# Interface variants of a nanobody against translation initiation factor IF-1

The starting design was a 124-residue nanobody (VHH) modelled against strands and adjoining loops of translation initiation factor IF-1. All structures and binding outcomes described here were computed, and none was measured.

Target sequence: MAKEEVLEFPGVVTELLPNATFRVKLENEHEIIAHTAGRMRKNRIRVLAGDKVLVEMTPYDLTKGRITYRFK

Starting nanobody sequence: QVQLQESGGGLVQPGGSLRLSCAASGFTFSKYPMSWVRQAPEKGLEWVSTIFQNGKFTYYKDSVKGRFTVSRDNAKNTLYLQMNSLKPEDAAQYYCARHGTDNNDPHGEGFDLRGQGTQVTVSS

A model of the two together, with the target as the first chain:
């Protein structure tokens, strides 16, 4: 499809996991495993437990997402 | 036996309304996010709406926002879709779908259960 549906959720990182993955609890209390977006990695933006983040997910799979922004 | 069963479809005039129901059985319904998806002839599966576990967070495809309302009754193990102001482009087979949850596997499956669907036809 030329245009893909994307959902965005604020959340809090609850745990750092191996291989640059993160457990994130979303504002709706749903919990996922996420990776940082490529641009965040290119800019060396570190994500730590307790950080508020914005997570992007497809409505076709709510088990994983992509951290696109760290608040503050 | 784990299953989802949709009902409430039918024939409606443009501008009309329908209320779809999805009965869940064989699993803890309140543990799962749920979605409505639809498929028209010769088209792929299209996401319509999502509702999270406690019913407080709902999301819609832009083309149905303001016309459709998703809800759930966790005590009755039932998912609903209220469809108002129906248009010919809404005609499709509608399915309720269960999302996988708490999957530590990056391979995670999107929808892990889907019903047989219910047909919505909008006469023009």
């Amino acid at each position: 499809m030329a245009k893909e549906e994307v959902l965005e959720f604020p959340g809090v990182v609850t745990e750092l996991l191996p291989n640059a993955t993160f457990r994130v609890k979303l504002e709706n209390e749903h919990e996922i495993i996420a990776h940082t977006a490529g641009r965040m990695r290119k800019n060396r933006i570190r994500v730590l437990a307790g950080d508020k983040v914005l997570v992007e997910m497809t409505p076709y799979d709510l088990t994983k997402g992509r951290i696109t922004y760290r608040f503050k | 036996q784990v299953q989802l069963q949709e009902s409430g479809g039918g024939l409606v005039q443009p501008g009309g309304s329908l209320r779809l129901s999805c009965a869940a059985s064989g699993f803890t319904f309140s543990k799962y996010p749920m979605s409505w998806v639809r498929q028209a002839p010769e088209k792929g599966l299209e996401w319509v709406s999502t509702i999270f576990q406690n019913g407080k967070f709902t999301y819609y495809k832009d083309s149905v926002k303001g016309r459709f309302t998703v809800s759930r009754d966790n005590a009755k193990n039932t998912l609903y879709l209220q469809m108002n102001s129906l248009k010919p482009e809404d005609a499709a087979q509608y399915y309720c779908a269960r999302h996988g949850t708490d999957n530590n596997d990056p391979h995670g499956e999107g929808f892990d259960l889907r019903g047989q669907g219910t047909q919505v036809t909008v006469s023009s």

Residues were numbered sequentially along each chain, without an antibody numbering scheme. In the binder's framework, Trp47 lay against target Glu5, Leu7, Pro59 and Tyr60, with a backbone hydrogen bond to Tyr60, while Lys61 formed a salt bridge with target Glu5. In CDR2, Phe52 rested on target Phe9, Asn28, His30 and Leu62. Binder Gln53 hydrogen-bonded to target His30, Phe57 met target Glu27 and Asn28, and Tyr59 covered target Leu7 and Phe9. Pro33 of CDR1 touched target His30 and Leu62. From CDR3, His99, Asn103 and Phe111 reached target Leu62, Thr63 and Tyr60, respectively.

Each mutant was built on, and compared with, the current lead, initially the starting design. All swaps were in the binder.

## CDR3 near the target's Asp61–Lys64 segment

With lysine in place of Glu109, the binder was predicted to match the current lead. The glutamate had no stable contact, whereas the lysine approached target Lys64. Bringing these positive charges together carried no evident cost.

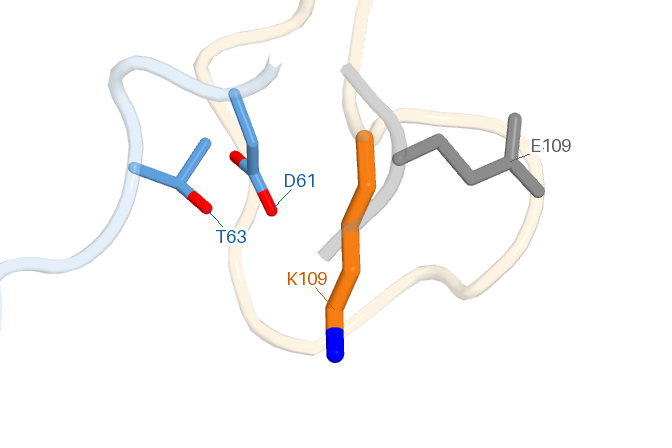
Lysine (orange) in place of binder Glu109 (gray), with target Asp61 and Thr63 (blue). Throughout, dashed lines are the polar contacts of just the one model drawn; a bond that most other predictions lack is treated as absent in the text.

Leucine in place of Gly108 gave essentially no change in predicted binding. The glycine had grazed target Asp61 and Lys64, and the larger, nonpolar leucine found no lasting partner.

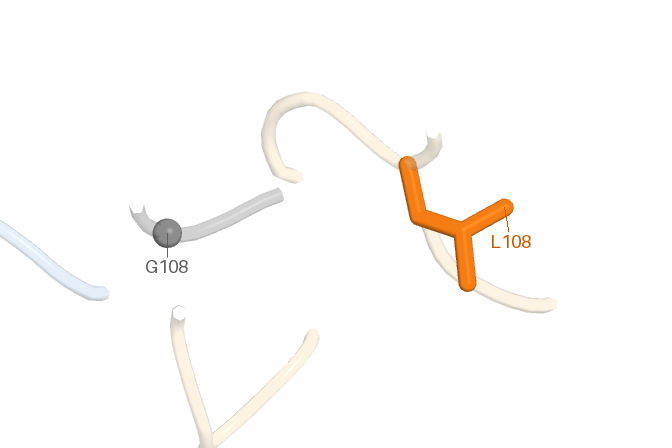
Leucine in place of Gly108, with the earlier binder superposed on the new pose and no target residue near enough to draw.

In comparison to the current lead, the mutant carrying arginine in place of Glu109 showed about the same predicted affinity. Unlike glutamate, arginine lay against target Thr63, and binder Asn103 gained contact with target Ile33. The nearby positive charge of target Lys64 may have offset this packing.

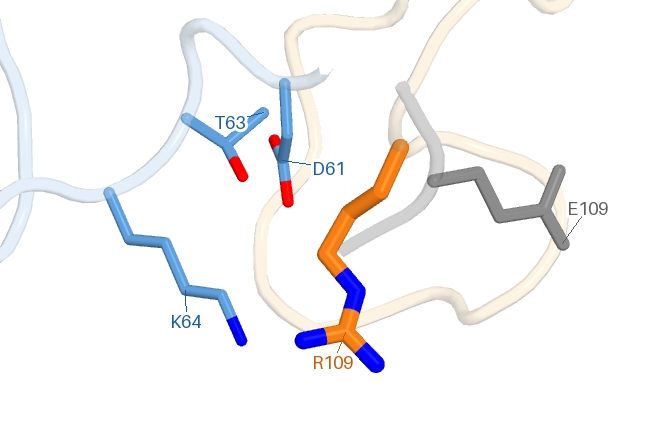
Arginine in place of Glu109, with target Asp61, Thr63 and Lys64.

## CDR2 and CDR3 along the target's strands

For modelled binding, isoleucine in place of Asn103 together with glutamate in place of Gly108 was inconsequential. Position 103 extended its reach from target Thr63 to Glu31, Ile32 and Ile33, while position 108 lost its faint contacts. The contacts did not explain why broader packing brought no gain.

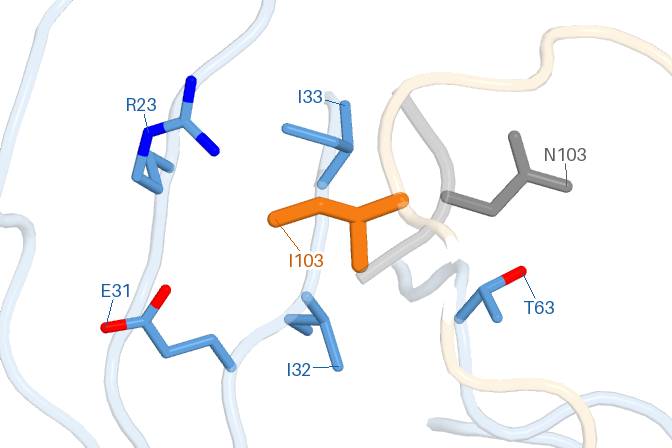
Isoleucine in place of Asn103, with target Arg23, Glu31, Ile32, Ile33 and Thr63.

The mutant with phenylalanine in place of Tyr59 and aspartate in place of Thr101 was predicted to be an equivalent binder. The ring at 59 still covered target Leu7 and Phe9, suggesting that its hydroxyl was dispensable, and position 101 still only brushed target Thr63. Binder Thr50 and Phe52 also gained contact with target Leu7, as did Phe57 with target Phe9.

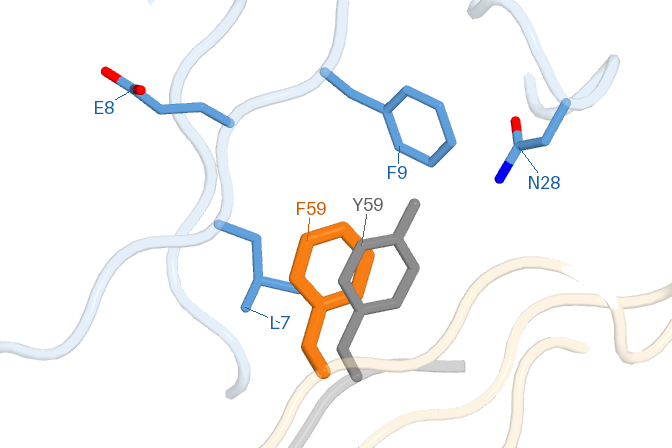
Phenylalanine in place of Tyr59, with target Leu7, Glu8, Phe9 and Asn28.

With glycine in place of Pro106, the binder was computed to perform about as well as the current lead. Neither residue engaged the target steadily, and this part of CDR3 apparently tolerated a more flexible backbone.

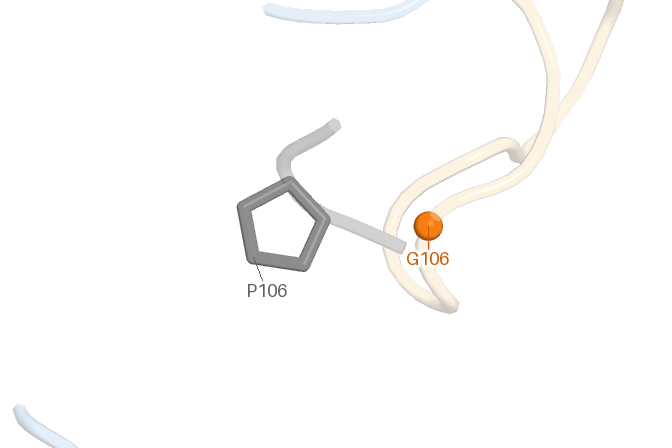
Glycine in place of Pro106, with the earlier binder superposed on the new pose and no target residue near enough to draw.

Tyrosine in place of Phe52, combined with arginine in place of Asp102, left predicted binding about the same. The tyrosine kept target Asn28, His30 and Leu62 but lost Phe9, and binder Pro33 lost target His30. In CDR3, the aspartate had no regular partner, and arginine merely skimmed target Thr63. The starting design remained the current lead.

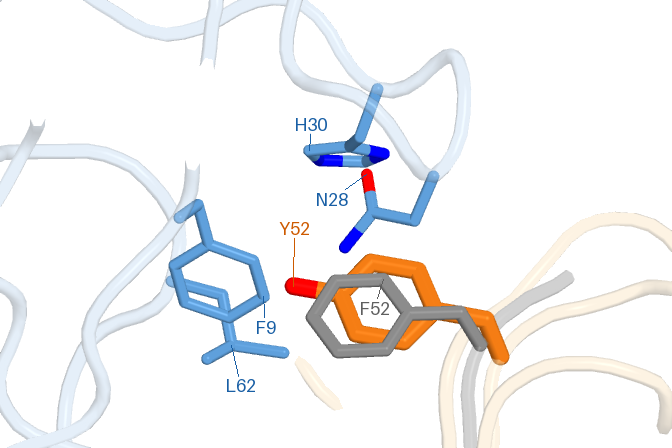
Tyrosine in place of Phe52, with target Phe9, Asn28, His30 and Leu62.

Compared with the current lead, the mutant carrying isoleucine in place of Asp102 showed a large gain in predicted affinity. Where aspartate had made no stable contact, isoleucine settled against target Glu31, Ile32, Ile33 and Thr63, and binder Thr101 gained contact with target His30. A branched hydrocarbon probably suited the nonpolar surface of this strand better than a carboxylate, which is costly to bury and could be repelled by target Glu31. This mutant became the current lead.

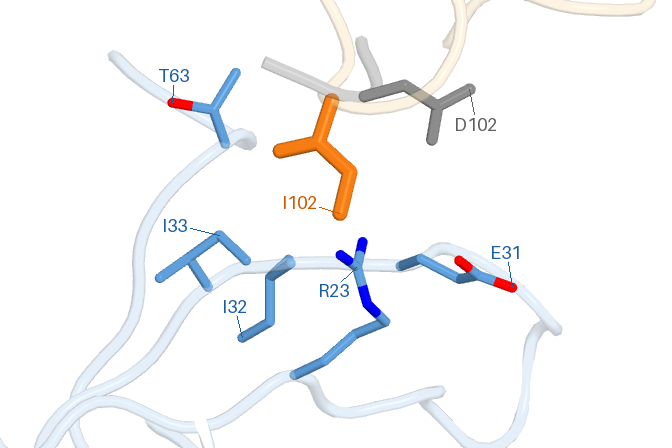
Isoleucine in place of Asp102, with target Arg23, Glu31, Ile32, Ile33 and Thr63.

For predicted binding, proline in place of Gln53 together with isoleucine in place of Phe111 was beneficial. Yet the CDR2 swap removed the hydrogen bond to target His30, and the CDR3 swap reduced packing against target Tyr60 to a light touch. These contacts did not account for the gain, and neither swap could be credited alone. Both were carried forward.

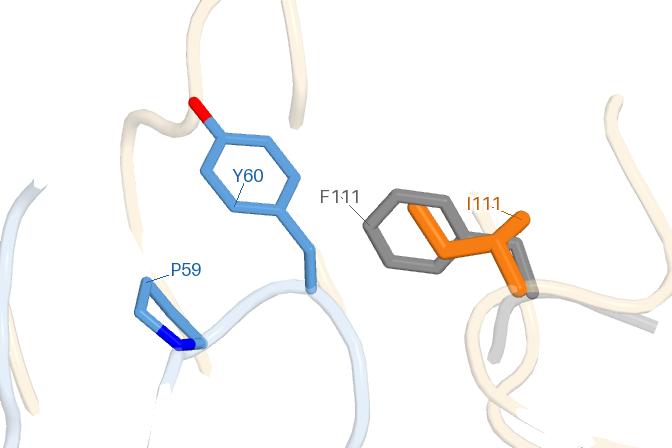
Isoleucine in place of Phe111, with target Pro59 and Tyr60.

## Around target His30, Leu62 and Thr63

The mutant with tryptophan in place of Phe52 was predicted to be a severely impaired binder. Both rings contacted target Phe9, Asn28, His30 and Leu62, although the current lead's hydrogen bond between binder Asn103 and target Glu31 was lost. The bulkier indole may have fitted poorly, but the contacts alone did not explain so large a loss.

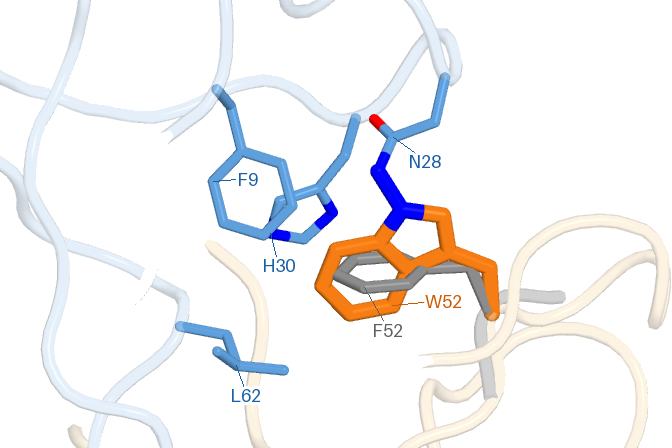
Tryptophan in place of Phe52, with target Phe9, Asn28, His30 and Leu62.

With alanine in place of Phe52, the binder was predicted to fall far short of the current lead. It could not be placed reliably on the target. A methyl group presumably could not fill the space that the ring had occupied beside target His30 and Leu62.

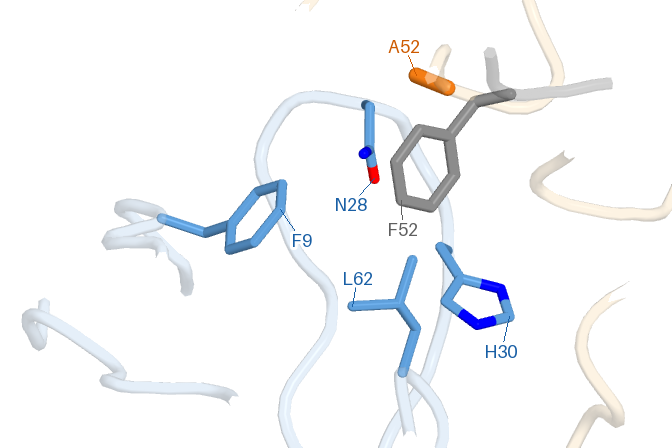
Alanine in place of Phe52, with target Phe9, Asn28, His30 and Leu62.

Leucine in place of Ile102 gave a worse binder in the predictions. Leucine retained target Glu31, Ile32 and Ile33 but lost Thr63. The hydrogen bonds from binder Asn103 to target Glu31 and from the binder's Gly110 backbone to target Asp61 also disappeared, although binder Phe57 gained contact with target Glu27. Because the two side chains are isomers, the result suggested that shape mattered as well as hydrophobicity. Isoleucine was retained.

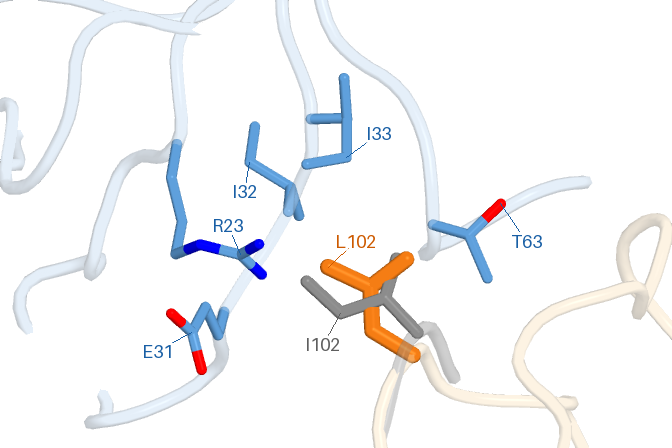
Leucine in place of Ile102, with target Arg23, Glu31, Ile32, Ile33 and Thr63.

Relative to the current lead, the mutant carrying alanine in place of Gly100 showed a gain in predicted affinity. The glycine had brushed target Thr63, and alanine lightly touched Leu62 as well, while binder His99 gained packing against target Tyr60. The gain came even though binder Asn103 lost its hydrogen bond to target Glu31 and binder Glu109 approached the like-charged target Asp61. Alanine may have steadied CDR3 by restricting its backbone. This mutant became the current lead.

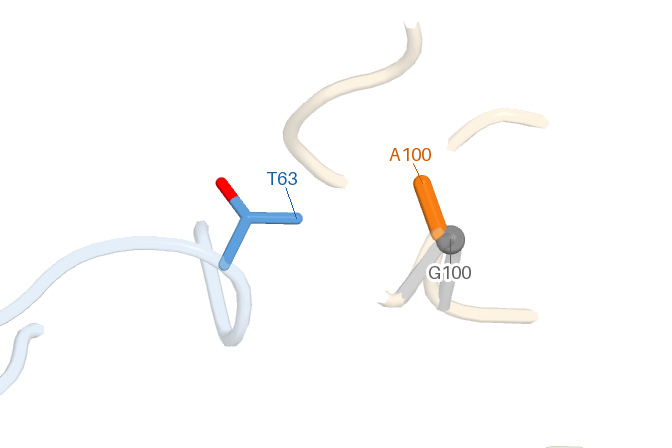
Alanine in place of Gly100, with target Thr63.

## Across the three CDRs

For modelled binding, tryptophan in place of Tyr59 was harmful. The tyrosine had contacted only target Phe9 in this background, and tryptophan added Leu7 and a hydrogen bond to the Glu8 backbone. Binder Thr50 and Phe57 also gained target Leu7 and Phe9, respectively. These added contacts left the loss unexplained, and the swap was not kept.

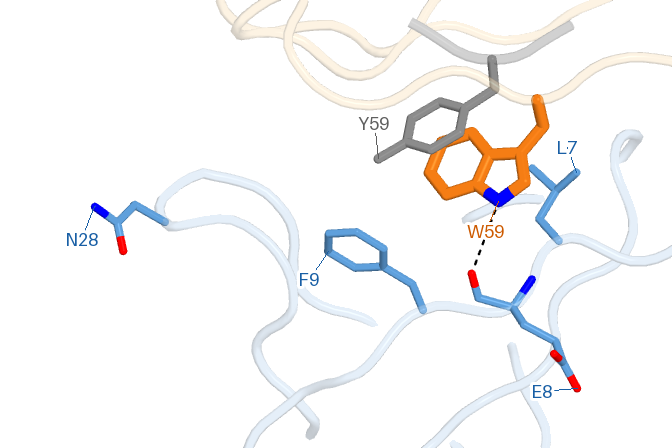
Tryptophan in place of Tyr59, with target Leu7, Glu8, Phe9 and Asn28.

The mutant with glutamine in place of Phe52 was computed to be a greatly impaired binder. The phenylalanine had rested on target Asn28, His30 and Leu62, whereas the mutant yielded no trustworthy bound arrangement. A flexible, polar amide was apparently a poor substitute for a flat aromatic ring.

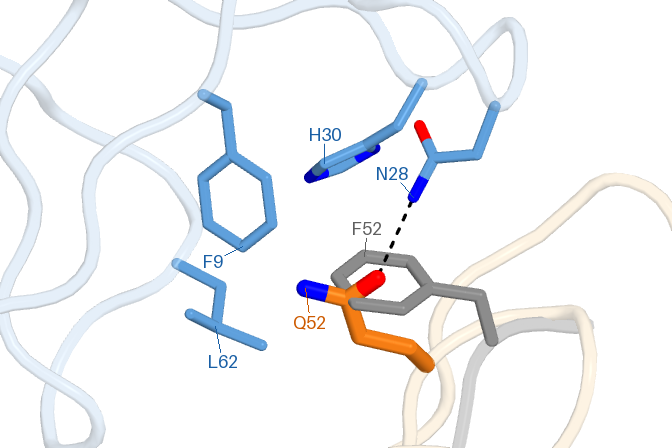
Glutamine in place of Phe52, with target Phe9, Asn28, His30 and Leu62.

With lysine in place of Gly108, the binder was predicted to match the current lead, which stayed unchanged. Both residues only grazed target Thr63, consistent with a tolerant position at the edge of the interface.

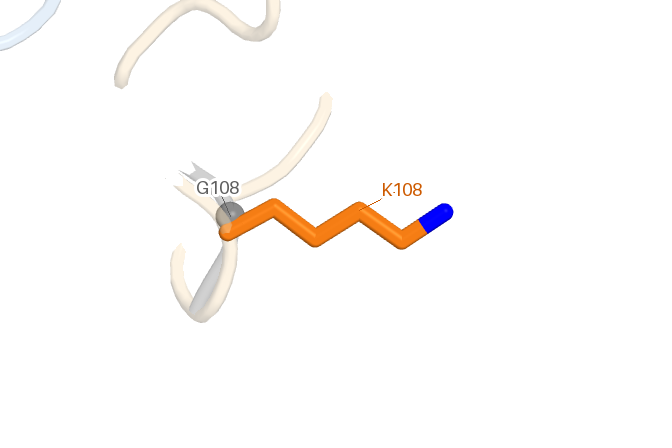
Lysine in place of Gly108, with no target residue near enough to draw.

Tyrosine in place of Pro33 gave a far worse binder in the predictions. The compact proline had sat against target Leu62, and no dependable complex was obtained with tyrosine. The large ring may have crowded the interface, or removing proline may have altered CDR1.

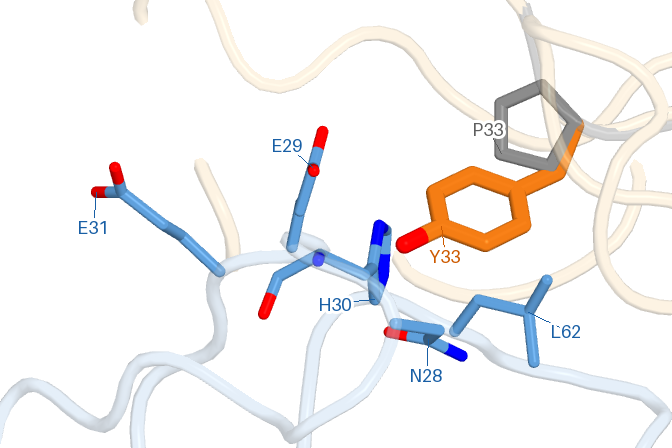
Tyrosine in place of Pro33, superposed on the earlier design's pose, with target Asn28, Glu29, His30, Glu31 and Leu62.

## The whole interface

The best design of the series carried proline in place of Gln53, alanine in place of Gly100, isoleucine in place of Asp102 and isoleucine in place of Phe111. It was predicted to bind far better than the starting design, and its interface was modelled with confidence.

Final nanobody sequence: QVQLQESGGGLVQPGGSLRLSCAASGFTFSKYPMSWVRQAPEKGLEWVSTIFPNGKFTYYKDSVKGRFTVSRDNAKNTLYLQMNSLKPEDAAQYYCARHATINNDPHGEGIDLRGQGTQVTVSS

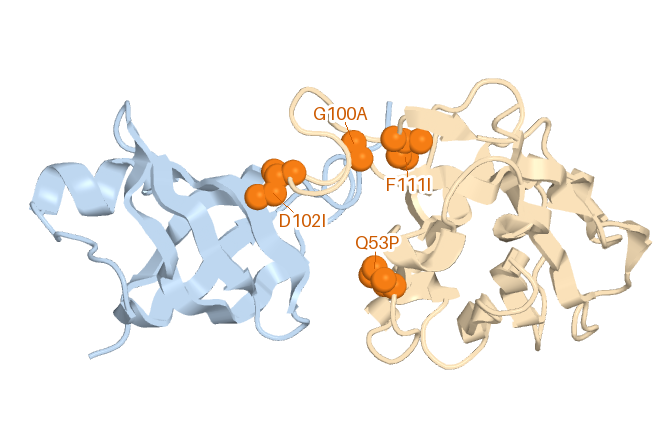
The final complex, with the target in pale blue, the binder in pale orange and side chains that differ from the start as orange spheres.

In this complex, binder Trp47 lay against target Leu7, Pro59 and Tyr60, and His99 against target Tyr60 and Leu62. Backbone hydrogen bonds joined binder Leu45 and Trp47 to target Tyr60, and Gly110 to target Asp61. None of these positions was varied.

The predictions favored nonpolar side chains of well-matched shape, most clearly isoleucine at binder position 102, against target Glu31–Ile33 and Thr63, in preference to leucine or a charged residue. They also favored a single aromatic ring at 52, against target Asn28, His30 and Leu62, another at 59, against target Phe9, and proline at 33, beside target Leu62. Alanine at 100 and the paired Pro53 and Ile111 were preferred despite little direct contact.

Binder positions 106, 108 and 109 tolerated the swaps tried, although Glu109 formed a salt bridge with target Lys64 in the final complex and was not retested there. The predictions argued against tryptophan at 52 or 59, alanine or glutamine at 52, and tyrosine at 33. Additional contacts alone were an unreliable guide to better predicted binding.